Fitting a minibinder to an ester cyclase

This site on an ester cyclase offers a helical surface that mixes greasy and polar side chains, with a loop alongside. The chemical problem is to cover the greasy parts without leaving polar groups buried and unpartnered. Every structure and binding outcome here is computed, not measured.

The target sequence is MGMDATQLAHGLFRVLETGDPALAVEVVGDDFHNREAAVSPKACSLPGPAGVLASGAWMRSAFSDLRFAVLGVAGNDEQIWVRLRMQGRHTGPFVRFRHGSLDQAVPPTGREIDFEQIHVLHLRDGKVVGHEAVRDDVTMLGQLGVFPPAPATGLNMLAWRVTGRSARAAADVTERAAEAAAQVRSR

The starting binder sequence is SEELPEEVLRLLAELASSGDKEFFKEAMEEVEEVIEKYGGDPENEDEMMEEIIEVLKRYLRRLRRQ

Structure prediction before any mutation:
């Protein structure tokens, strides 16, 4: 019964946009697993709504006005494909991780992102239980001035790494993601 | 189309090659402050880069006196 596949897809992205823990519980199954959490804070790999809440907090720590503008959906009651544009303004540090450690921090640039992604959602019993994605990250990095590097962005990334500000941003982002995950109770 | 001025790259390389990590950190803290002062506004990029050059030259002069 519950929400249909299209409603579940929109609900998931609404959770990422807003951080609403009640909506996360309504949309996301307790055994949810995100196969695309490798570059994110550790809490984003938690199962269920906690991992989704952490992922949203991570993205919102970097991008204000975060929005997932859905362009189309296709699929069935077991699997749905969502084509969308991820949009936002780069007003906080964008921190990426590798093997649980800081990989790269991009200091806020004030630039806007608007790039395409395709998400595959696995559905069961009226909930989202799995997630995969293909993302046009090269476009996003170009929009941020990371690749190819814009002069001011490159200097600021170097300064943040040398002064320790990258490490502090990573610690702050990790804490924010963990706090968001903690909003949902386990039974 | 936009690249770091060759003078900025040369000054950074000289400071980094000194081996004095704490001194380099101090220089980069001031560079960070200059970047924040201009807010990433591309219309001020030339002025920002000139100020960064002066910061790096000042630190190089201090390093050479050590």
């Amino acid at each position: 019964m519950g929400m249909d596949a299209t409603q579940l897809a929109h609900g998931l992205f609404r959770v990422l946009e807003t951080g609403d823990p009640a909506l996360a519980v309504e949309v996301v199954g307790d055994d949810f697993h995100n196969r695309e959490a490798a570059v994110s804070p550790k809490a984003c790999s938690l199962p269920g709504p906690a991992g989704v809440l952490a992922s949203g907090a991570w993205m919102r720590s970097a991008f204000s006005d975060l929005r997932f503008a859905v362009l189309g959906v296709a699929g069935n009651d077991e699997q749905i494909w969502v084509r969308l544009r991820m949009q936002g303004r780069h007003t906080g540090p964008f921190v990426r991780f590798r093997h649980g450690s800081l990989d790269q921090a991009v200091p806020p640039t004030g630039r806007e992102i608007d790039f395409e992604q395709i998400h595959v959602l696995h559905l069961r019993d009226g909930k989202v239980v799995g997630h995969e994605a293909v993302r046009d990250d090269v476009t996003m990095l170009g929009q941020l001035g990371v690749f190819p590097p814009a002069p001011a962005t490159g200097l600021n990334m170097l300064a943040w790494r040398v002064t320790g500000r990258s490490a502090r941003a990573a610690a702050d982002v990790t804490e924010r993601a963990a706090e968001a995950a903690a909003q949902v109770r386990s039974r | 189309s936009e690249e770091l001025p060759e003078e900025v790259l040369r000054l950074l390389a000289e400071l980094a090659s000194s081996g004095d990590k704490e001194f380099f950190k101090e220089a980069m803290e001031e560079v960070e402050e200059v970047i924040e002062k201009y807010g990433g506004d591309p219309e001020n990029e030339d002025e920002m880069m000139e100020e960064i050059i002066e910061v790096l030259k000042r630190y190089l002069r201090r390093l050479r006196r050590q």

The binder has 66 residues, and all changes are made in it. Residues numbered above 100 belong to the target. Each mutant is built from, and compared with, the best design so far, called the parent.

The binder's Glu29, in helix 2, rests against the target's Thr163. What does Glu29Pro do to binding? It greatly weakens predicted binding, and no reliable complex emerges. Proline lacks a backbone NH for helical hydrogen bonding, so it probably distorts the helix that makes most of the contacts.

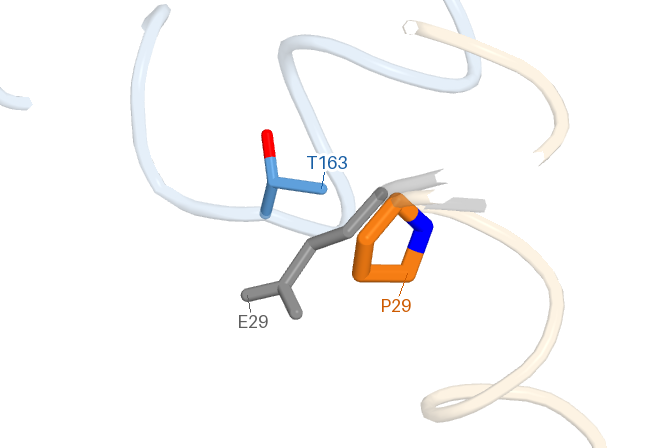
Glu29Pro is shown near Thr163, with the old side chain gray, the new one orange and the target's residues blue. Here and below, any dashes link polar atoms that lie close in one sampled model; a bond that most other predictions lack is treated as absent in the text.

Next door, Met28 lies across the target's Leu158, Ala159 and Val162. Is Met28Val better than the parent, worse or the same? Worse, the prediction says, and the binder's placement becomes uncertain. Valine is short and branches close to the backbone, so it probably cannot span this hydrophobic patch as flexible methionine does.

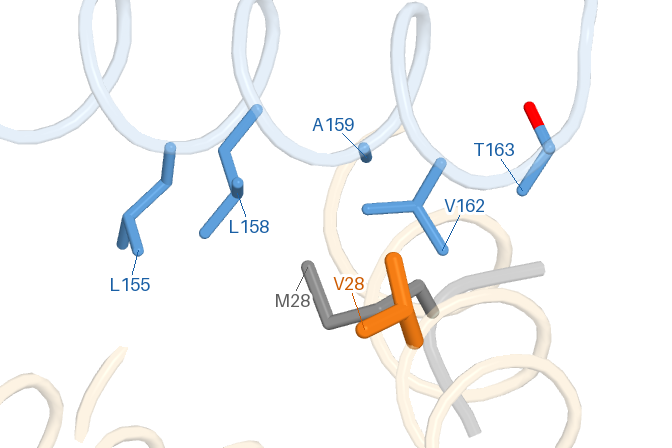
Met28Val is shown with the target's Leu158, Ala159 and Val162.

Glu6 in helix 1 and Gly40 in a loop make no lasting target contact, while Met49 in helix 3 touches Pro151 and Leu155. After Glu6Arg, Gly40Tyr and Met49Leu, does the binder hold on more or less avidly? More avidly, by prediction, and this mutant becomes the parent. Tyr40 settles against the target's Thr109, Ala152 and Thr153 and hydrogen-bonds to Asn156. Arg6 finds no steady partner, Leu49 keeps only Pro151, and the binder's Leu4 loses Pro151 and Leu155. The tyrosine's new foothold is the likeliest benefit, though no change is tested alone.

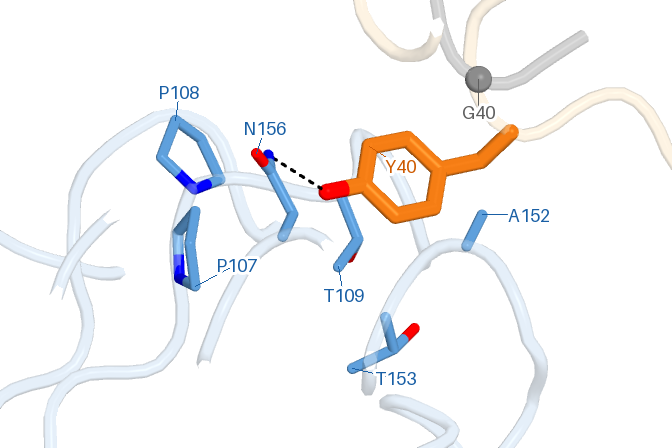
Gly40Tyr is shown with the target's Thr109, Ala152, Thr153 and Asn156.

In helix 2, Phe24 leans on the target's Val162, and Glu29 on Thr163. What do Phe24Asn and Glu29Met do together? They sharply weaken predicted binding. Both new side chains only graze their partners. A small polar amide is a poor substitute for a ring against valine, which makes Asn24 the more natural suspect.

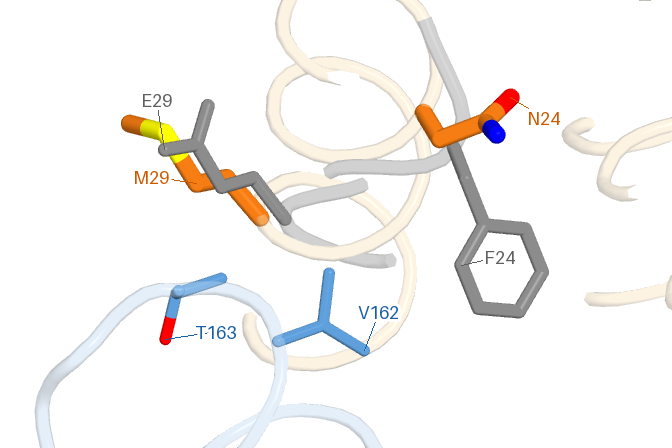
Phe24Asn and Glu29Met are shown with the target's Val162 and Thr163.

Phe24 covers Val162, Tyr40 meets Thr109, Ala152, Thr153 and Asn156, and Leu49 touches Pro151. How does a mutant with Phe24Gly, Tyr40Trp and Leu49Phe compare with the parent? It is predicted to be far worse, with no trustworthy binding arrangement. Glycine removes a packing group and favors helix poorly, while tryptophan lacks tyrosine's hydroxyl. Any of the three changes could contribute.

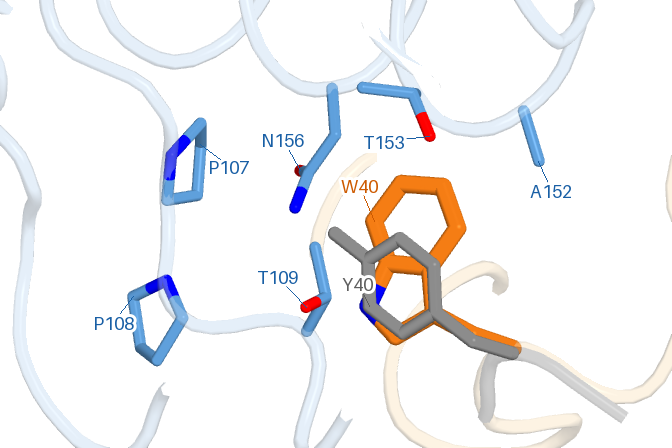
Tyr40Trp is shown with the target's Thr109, Ala152, Thr153 and Asn156.

Pro5, in helix 1, only brushes the target's Pro151, and Glu29 still rests on Thr163. After Pro5Thr and Glu29Met, is binding more or less avid? More avid, the model suggests, and both changes are carried forward. Thr5 remains marginal, Met29 lies against Thr163, and Leu49 loses Pro151. The contacts do not explain the gain, although uncharged methionine may suit threonine's methyl group. Its acceptance here strengthens the earlier suspicion of Phe24Asn.

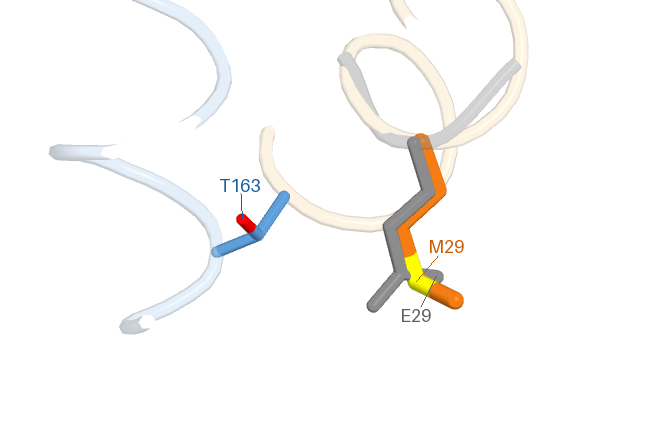
Glu29Met is shown beside the target's Thr163.

Ile35, in helix 2, sits against the target's Leu155 and Asn156. What does Ile35Leu do to binding? It weakens it in the prediction. Leucine keeps both partners, and Tyr40 even adds packing against Pro108 and Asn156. Lost contacts therefore cannot explain the result; isoleucine's branching may simply fit better.

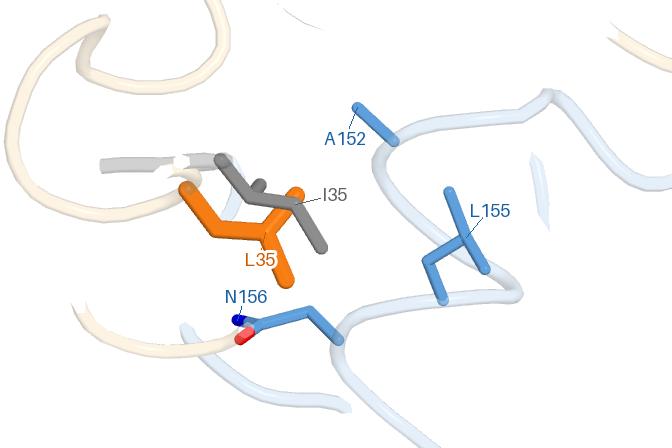
Ile35Leu is shown with the target's Ala152, Leu155 and Asn156.

Glu32, in helix 2, hydrogen-bonds to the target's Trp160 and forms a salt bridge with Arg165. Met28 spans Leu158, Ala159 and Val162, and Tyr40 holds its site by Thr109 and Asn156. Is the combination of Met28Ala, Glu32Leu and Tyr40His better, worse or the same? Far worse, as modelled. Ala28 reaches only Val162, and Leu32 touches Ala159, Trp160 and Arg165 without polar bonds. His40 keeps Thr109 and bonds to the backbone of Pro108, but leaves Ala152, Thr153 and Asn156. Leu49 regains Pro151, which apparently cannot offset these scattered losses.

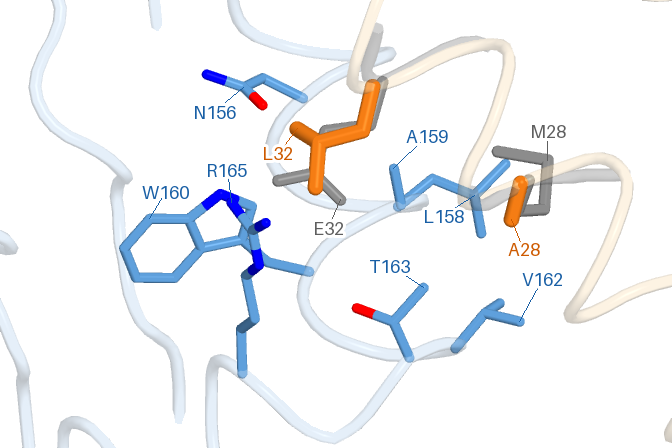
Met28Ala and Glu32Leu are shown with the target's Leu158, Ala159, Trp160, Val162 and Arg165.

Ile35 contacts Leu155 and Asn156, and neighboring Glu36 pairs with the target's Arg165. After Ile35Asn and Glu36Gly, does the binder bind more or less avidly? Much less avidly, by prediction. Asn35 hydrogen-bonds to Asn156 but gives up Leu155, Gly36 makes no lasting contact, and Tyr40 slips off Thr153. One new hydrogen bond seems poor compensation for losing both hydrophobic cover and a salt bridge.

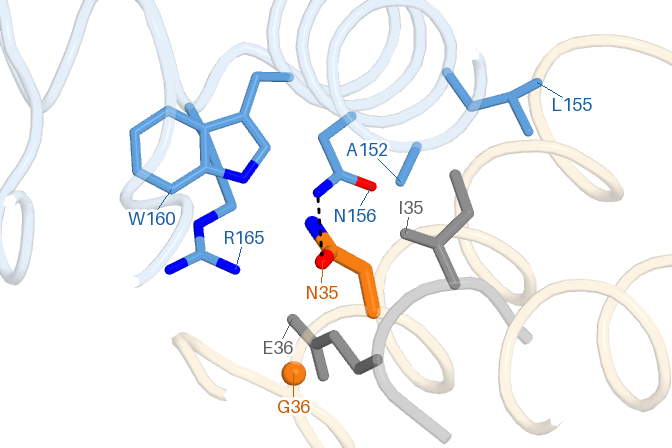
Ile35Asn and Glu36Gly are shown with the target's Leu155, Asn156 and Arg165.

Leu9, in helix 1, has no regular target partner, whereas Phe24 has Val162. What do Leu9Met and Phe24Leu do to binding? They are predicted to weaken it. Met9 stays out of the interface, and Leu24 still meets Val162. The broader phenylalanine ring may cover valine better, but an effect of Met9 on the binder's fold cannot be excluded.

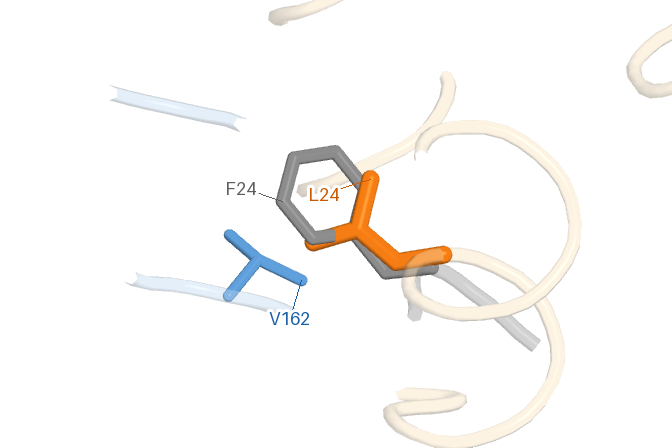
Phe24Leu is shown beside the target's Val162.

Thr5 skims Pro151, Met28 covers Leu158, Ala159 and Val162, and Ile35 meets Leu155 and Asn156. Where do Thr5Ile, Met28Ile and Ile35Asn leave the binder relative to the parent? Far worse off in the prediction, and without a dependable position on the target. Isoleucine at 28 branches early, as valine does, and Asn35 again replaces a greasy contact with a polar group. Either could be responsible.

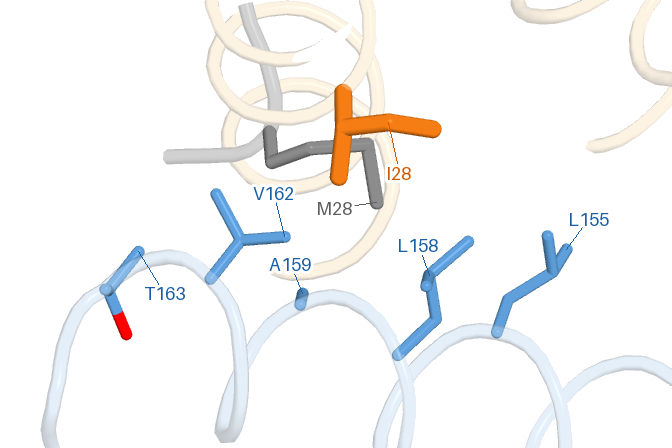
Met28Ile is shown with the target's Leu158, Ala159 and Val162.

Glu32 bonds to Trp160 and Arg165, one helical turn from Ile35 on Leu155 and Asn156. After Glu32Val and Ile35Leu, is binding more or less avid? Much less avid, the model indicates. Val32 touches Ala159, Trp160 and Arg165, and Leu35 keeps its partners. Thr5 gains Pro151 and Tyr40 gains Pro108, but Met28 loses Leu158 and Tyr40 loses Ala152 and Thr153. Leu35 is unfavorable alone, and a greasy residue among the polar groups around position 32 probably adds to the cost.

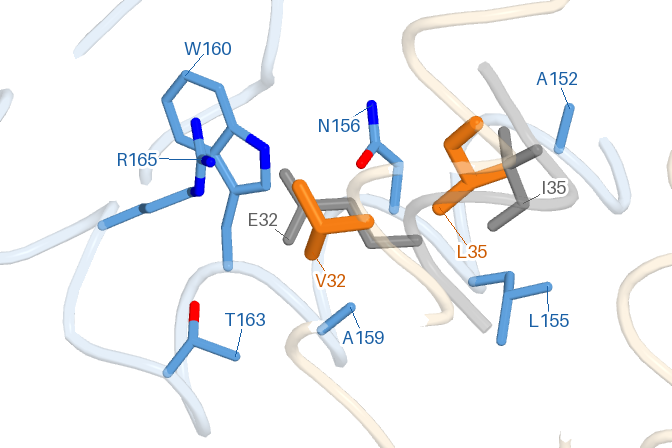
Glu32Val and Ile35Leu are shown with the target's Leu155, Asn156, Ala159, Trp160 and Arg165.

The parent retains Glu32, with its hydrogen bond to Trp160 and salt bridge to Arg165. What does Glu32Ser do to binding? It greatly strengthens predicted binding, and this mutant becomes the parent. Ser32 hydrogen-bonds to the target's Asn156. Glu36 gains hydrogen bonds to Asn156 and Trp160 while keeping Arg165, and Ile35 now reaches Ala152. A small polar residue probably lets the helix seat better, with one glutamate serving where two may have crowded each other.

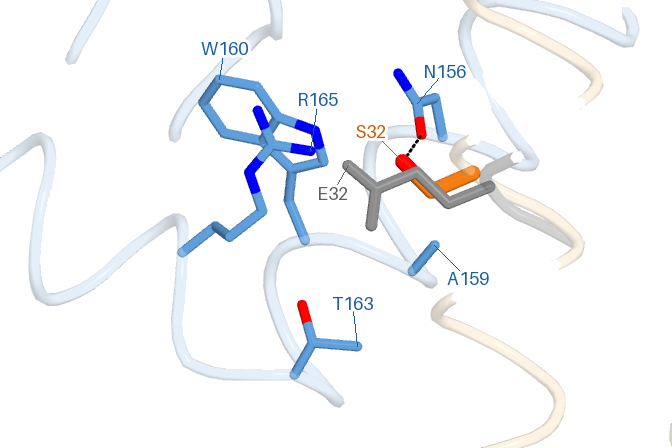
Glu32Ser is shown with the target's Asn156, Trp160 and Arg165.

Ser32 and Tyr40 both bond to Asn156, Tyr40 also covers Thr109, Ala152 and Thr153, and Met48 in helix 3 touches Ala152. Is a mutant with Ser32Gly, Tyr40Ser and Met48Leu better, worse or the same? Far worse, by prediction. Gly32 only grazes Asn156 and Ala159, Ser40 keeps just Thr109, and Leu48 holds Ala152. Although Lys25 gains Val162, Ile35 loses Ala152 and Glu36 loses both hydrogen bonds. The collapse of the network around Asn156 is the likely cause.

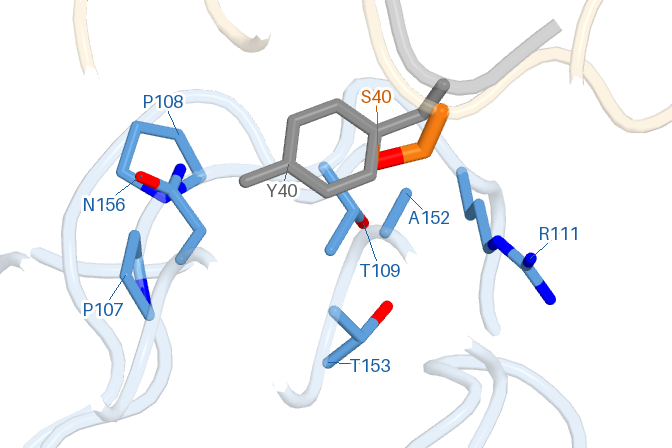
Tyr40Ser is shown with the target's Thr109, Ala152, Thr153 and Asn156.

Ser32 and Tyr40 each offer a hydroxyl to the target's Asn156. After Ser32Ala and Tyr40Leu, does the binder bind more or less avidly? Much less avidly, as computed. Ala32 makes only glancing contacts, and Leu40 reaches Thr109 and Ala152 but cannot hydrogen-bond through its side chain. Thr5 gains Pro151, yet Glu36 again loses its hydrogen bonds and Ile35 loses Ala152. Smallness at 32 and greasiness at 40 seem insufficient, though the two effects are not separated.

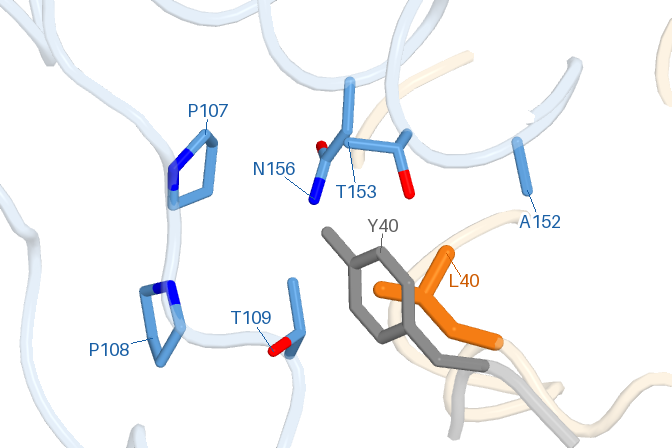
Tyr40Leu is shown with the target's Thr109, Ala152, Thr153 and Asn156.

Leu12, in helix 1, lightly brushes Leu155 and Leu158, and Lys25, in helix 2, rests on Thr163. What do Leu12Ala and Lys25Ile do to binding? Nothing notable; predicted binding holds steady and the parent stays. Ala12 falls out of contact, while Ile25 keeps Thr163. Position 12 probably contributes little, and position 25 may need only some hydrocarbon.

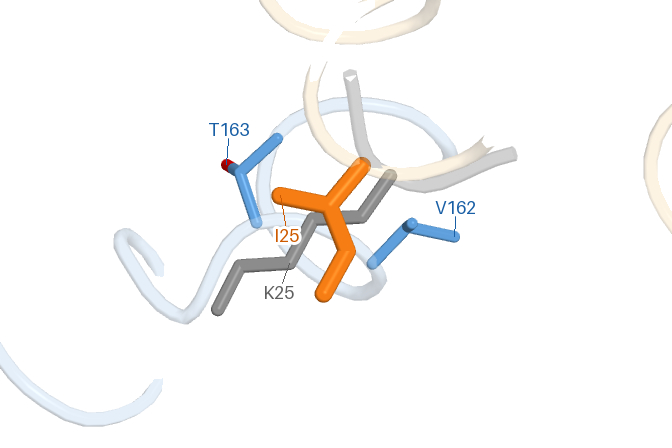
Lys25Ile is shown with the target's Val162 and Thr163.

With Leu12 still at the fringe of Leu155 and Leu158, is Leu12Lys better, worse or the same? About the same in the prediction, so it is not adopted. Lys12 lies against Leu158, presumably using its hydrocarbon stem while its charge stays in water.

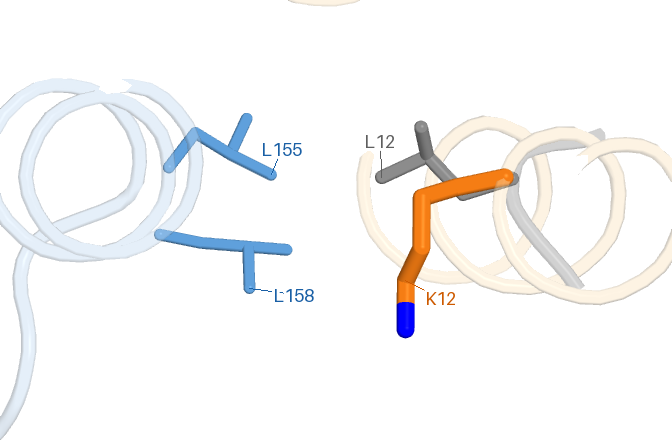
Leu12Lys is shown with the target's Leu155 and Leu158.

Thr5 makes only faint contact with the target's Pro151. After Thr5Ile, is binding more or less avid? Apparently neither; predicted binding looks unchanged, and Thr5 stays. Ile5 does settle against Pro151, but extra contact at this edge seems to earn little.

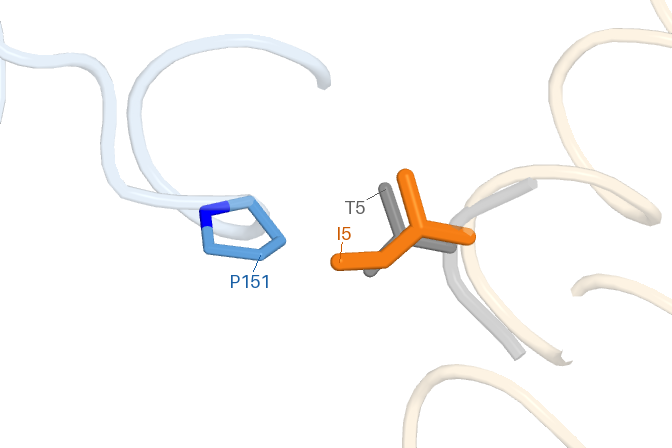
Thr5Ile is shown beside the target's Pro151.

The best design carries Pro5Thr, Glu6Arg, Glu29Met, Glu32Ser, Gly40Tyr and Met49Leu. It is predicted to bind far better than the starting binder, through a confidently modelled interface.

Its sequence is SEELTREVLRLLAELASSGDKEFFKEAMMEVSEVIEKYGYDPENEDEMLEEIIEVLKRYLRRLRRQ

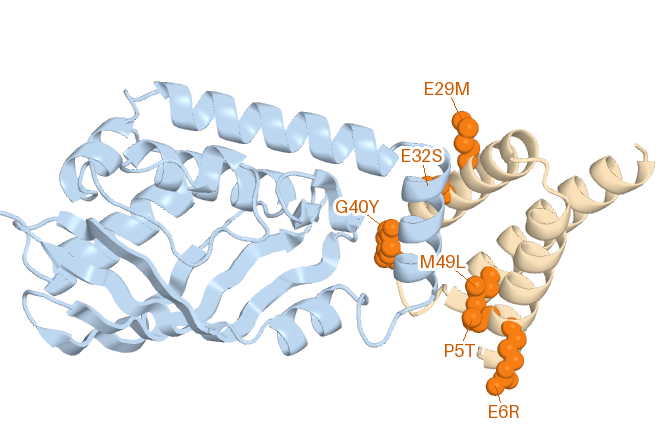
The whole final complex is shown with the target pale blue, the binder pale orange and the side chains that differ from the start as orange spheres.

The predictions favor an interface carried by binder helix 2 and the loop after it. For hydrophobic contact, they prefer long, flexible Met28 across the target's Leu158, Ala159 and Val162, aromatic Phe24 on Val162, and Ile35 against Ala152, Leu155 and Asn156. Around the target's Asn156 they favor three polar partners: a small hydroxyl at 32, a glutamate at 36 that also serves Trp160 and Arg165, and a tyrosine at 40 that also covers Thr109, Ala152 and Thr153. The evidence is most direct for positions 28, 32 and 35, which are changed singly. Positions 5, 12 and 25 appear tolerant.

The predictions disfavor proline within helix 2, short or early-branching residues at 28, and even the modest swap to leucine at 35. Mutants that remove the ring at 24, put greasy residues at 32 or strip Asn156 of its partners also fare poorly, though always alongside other changes.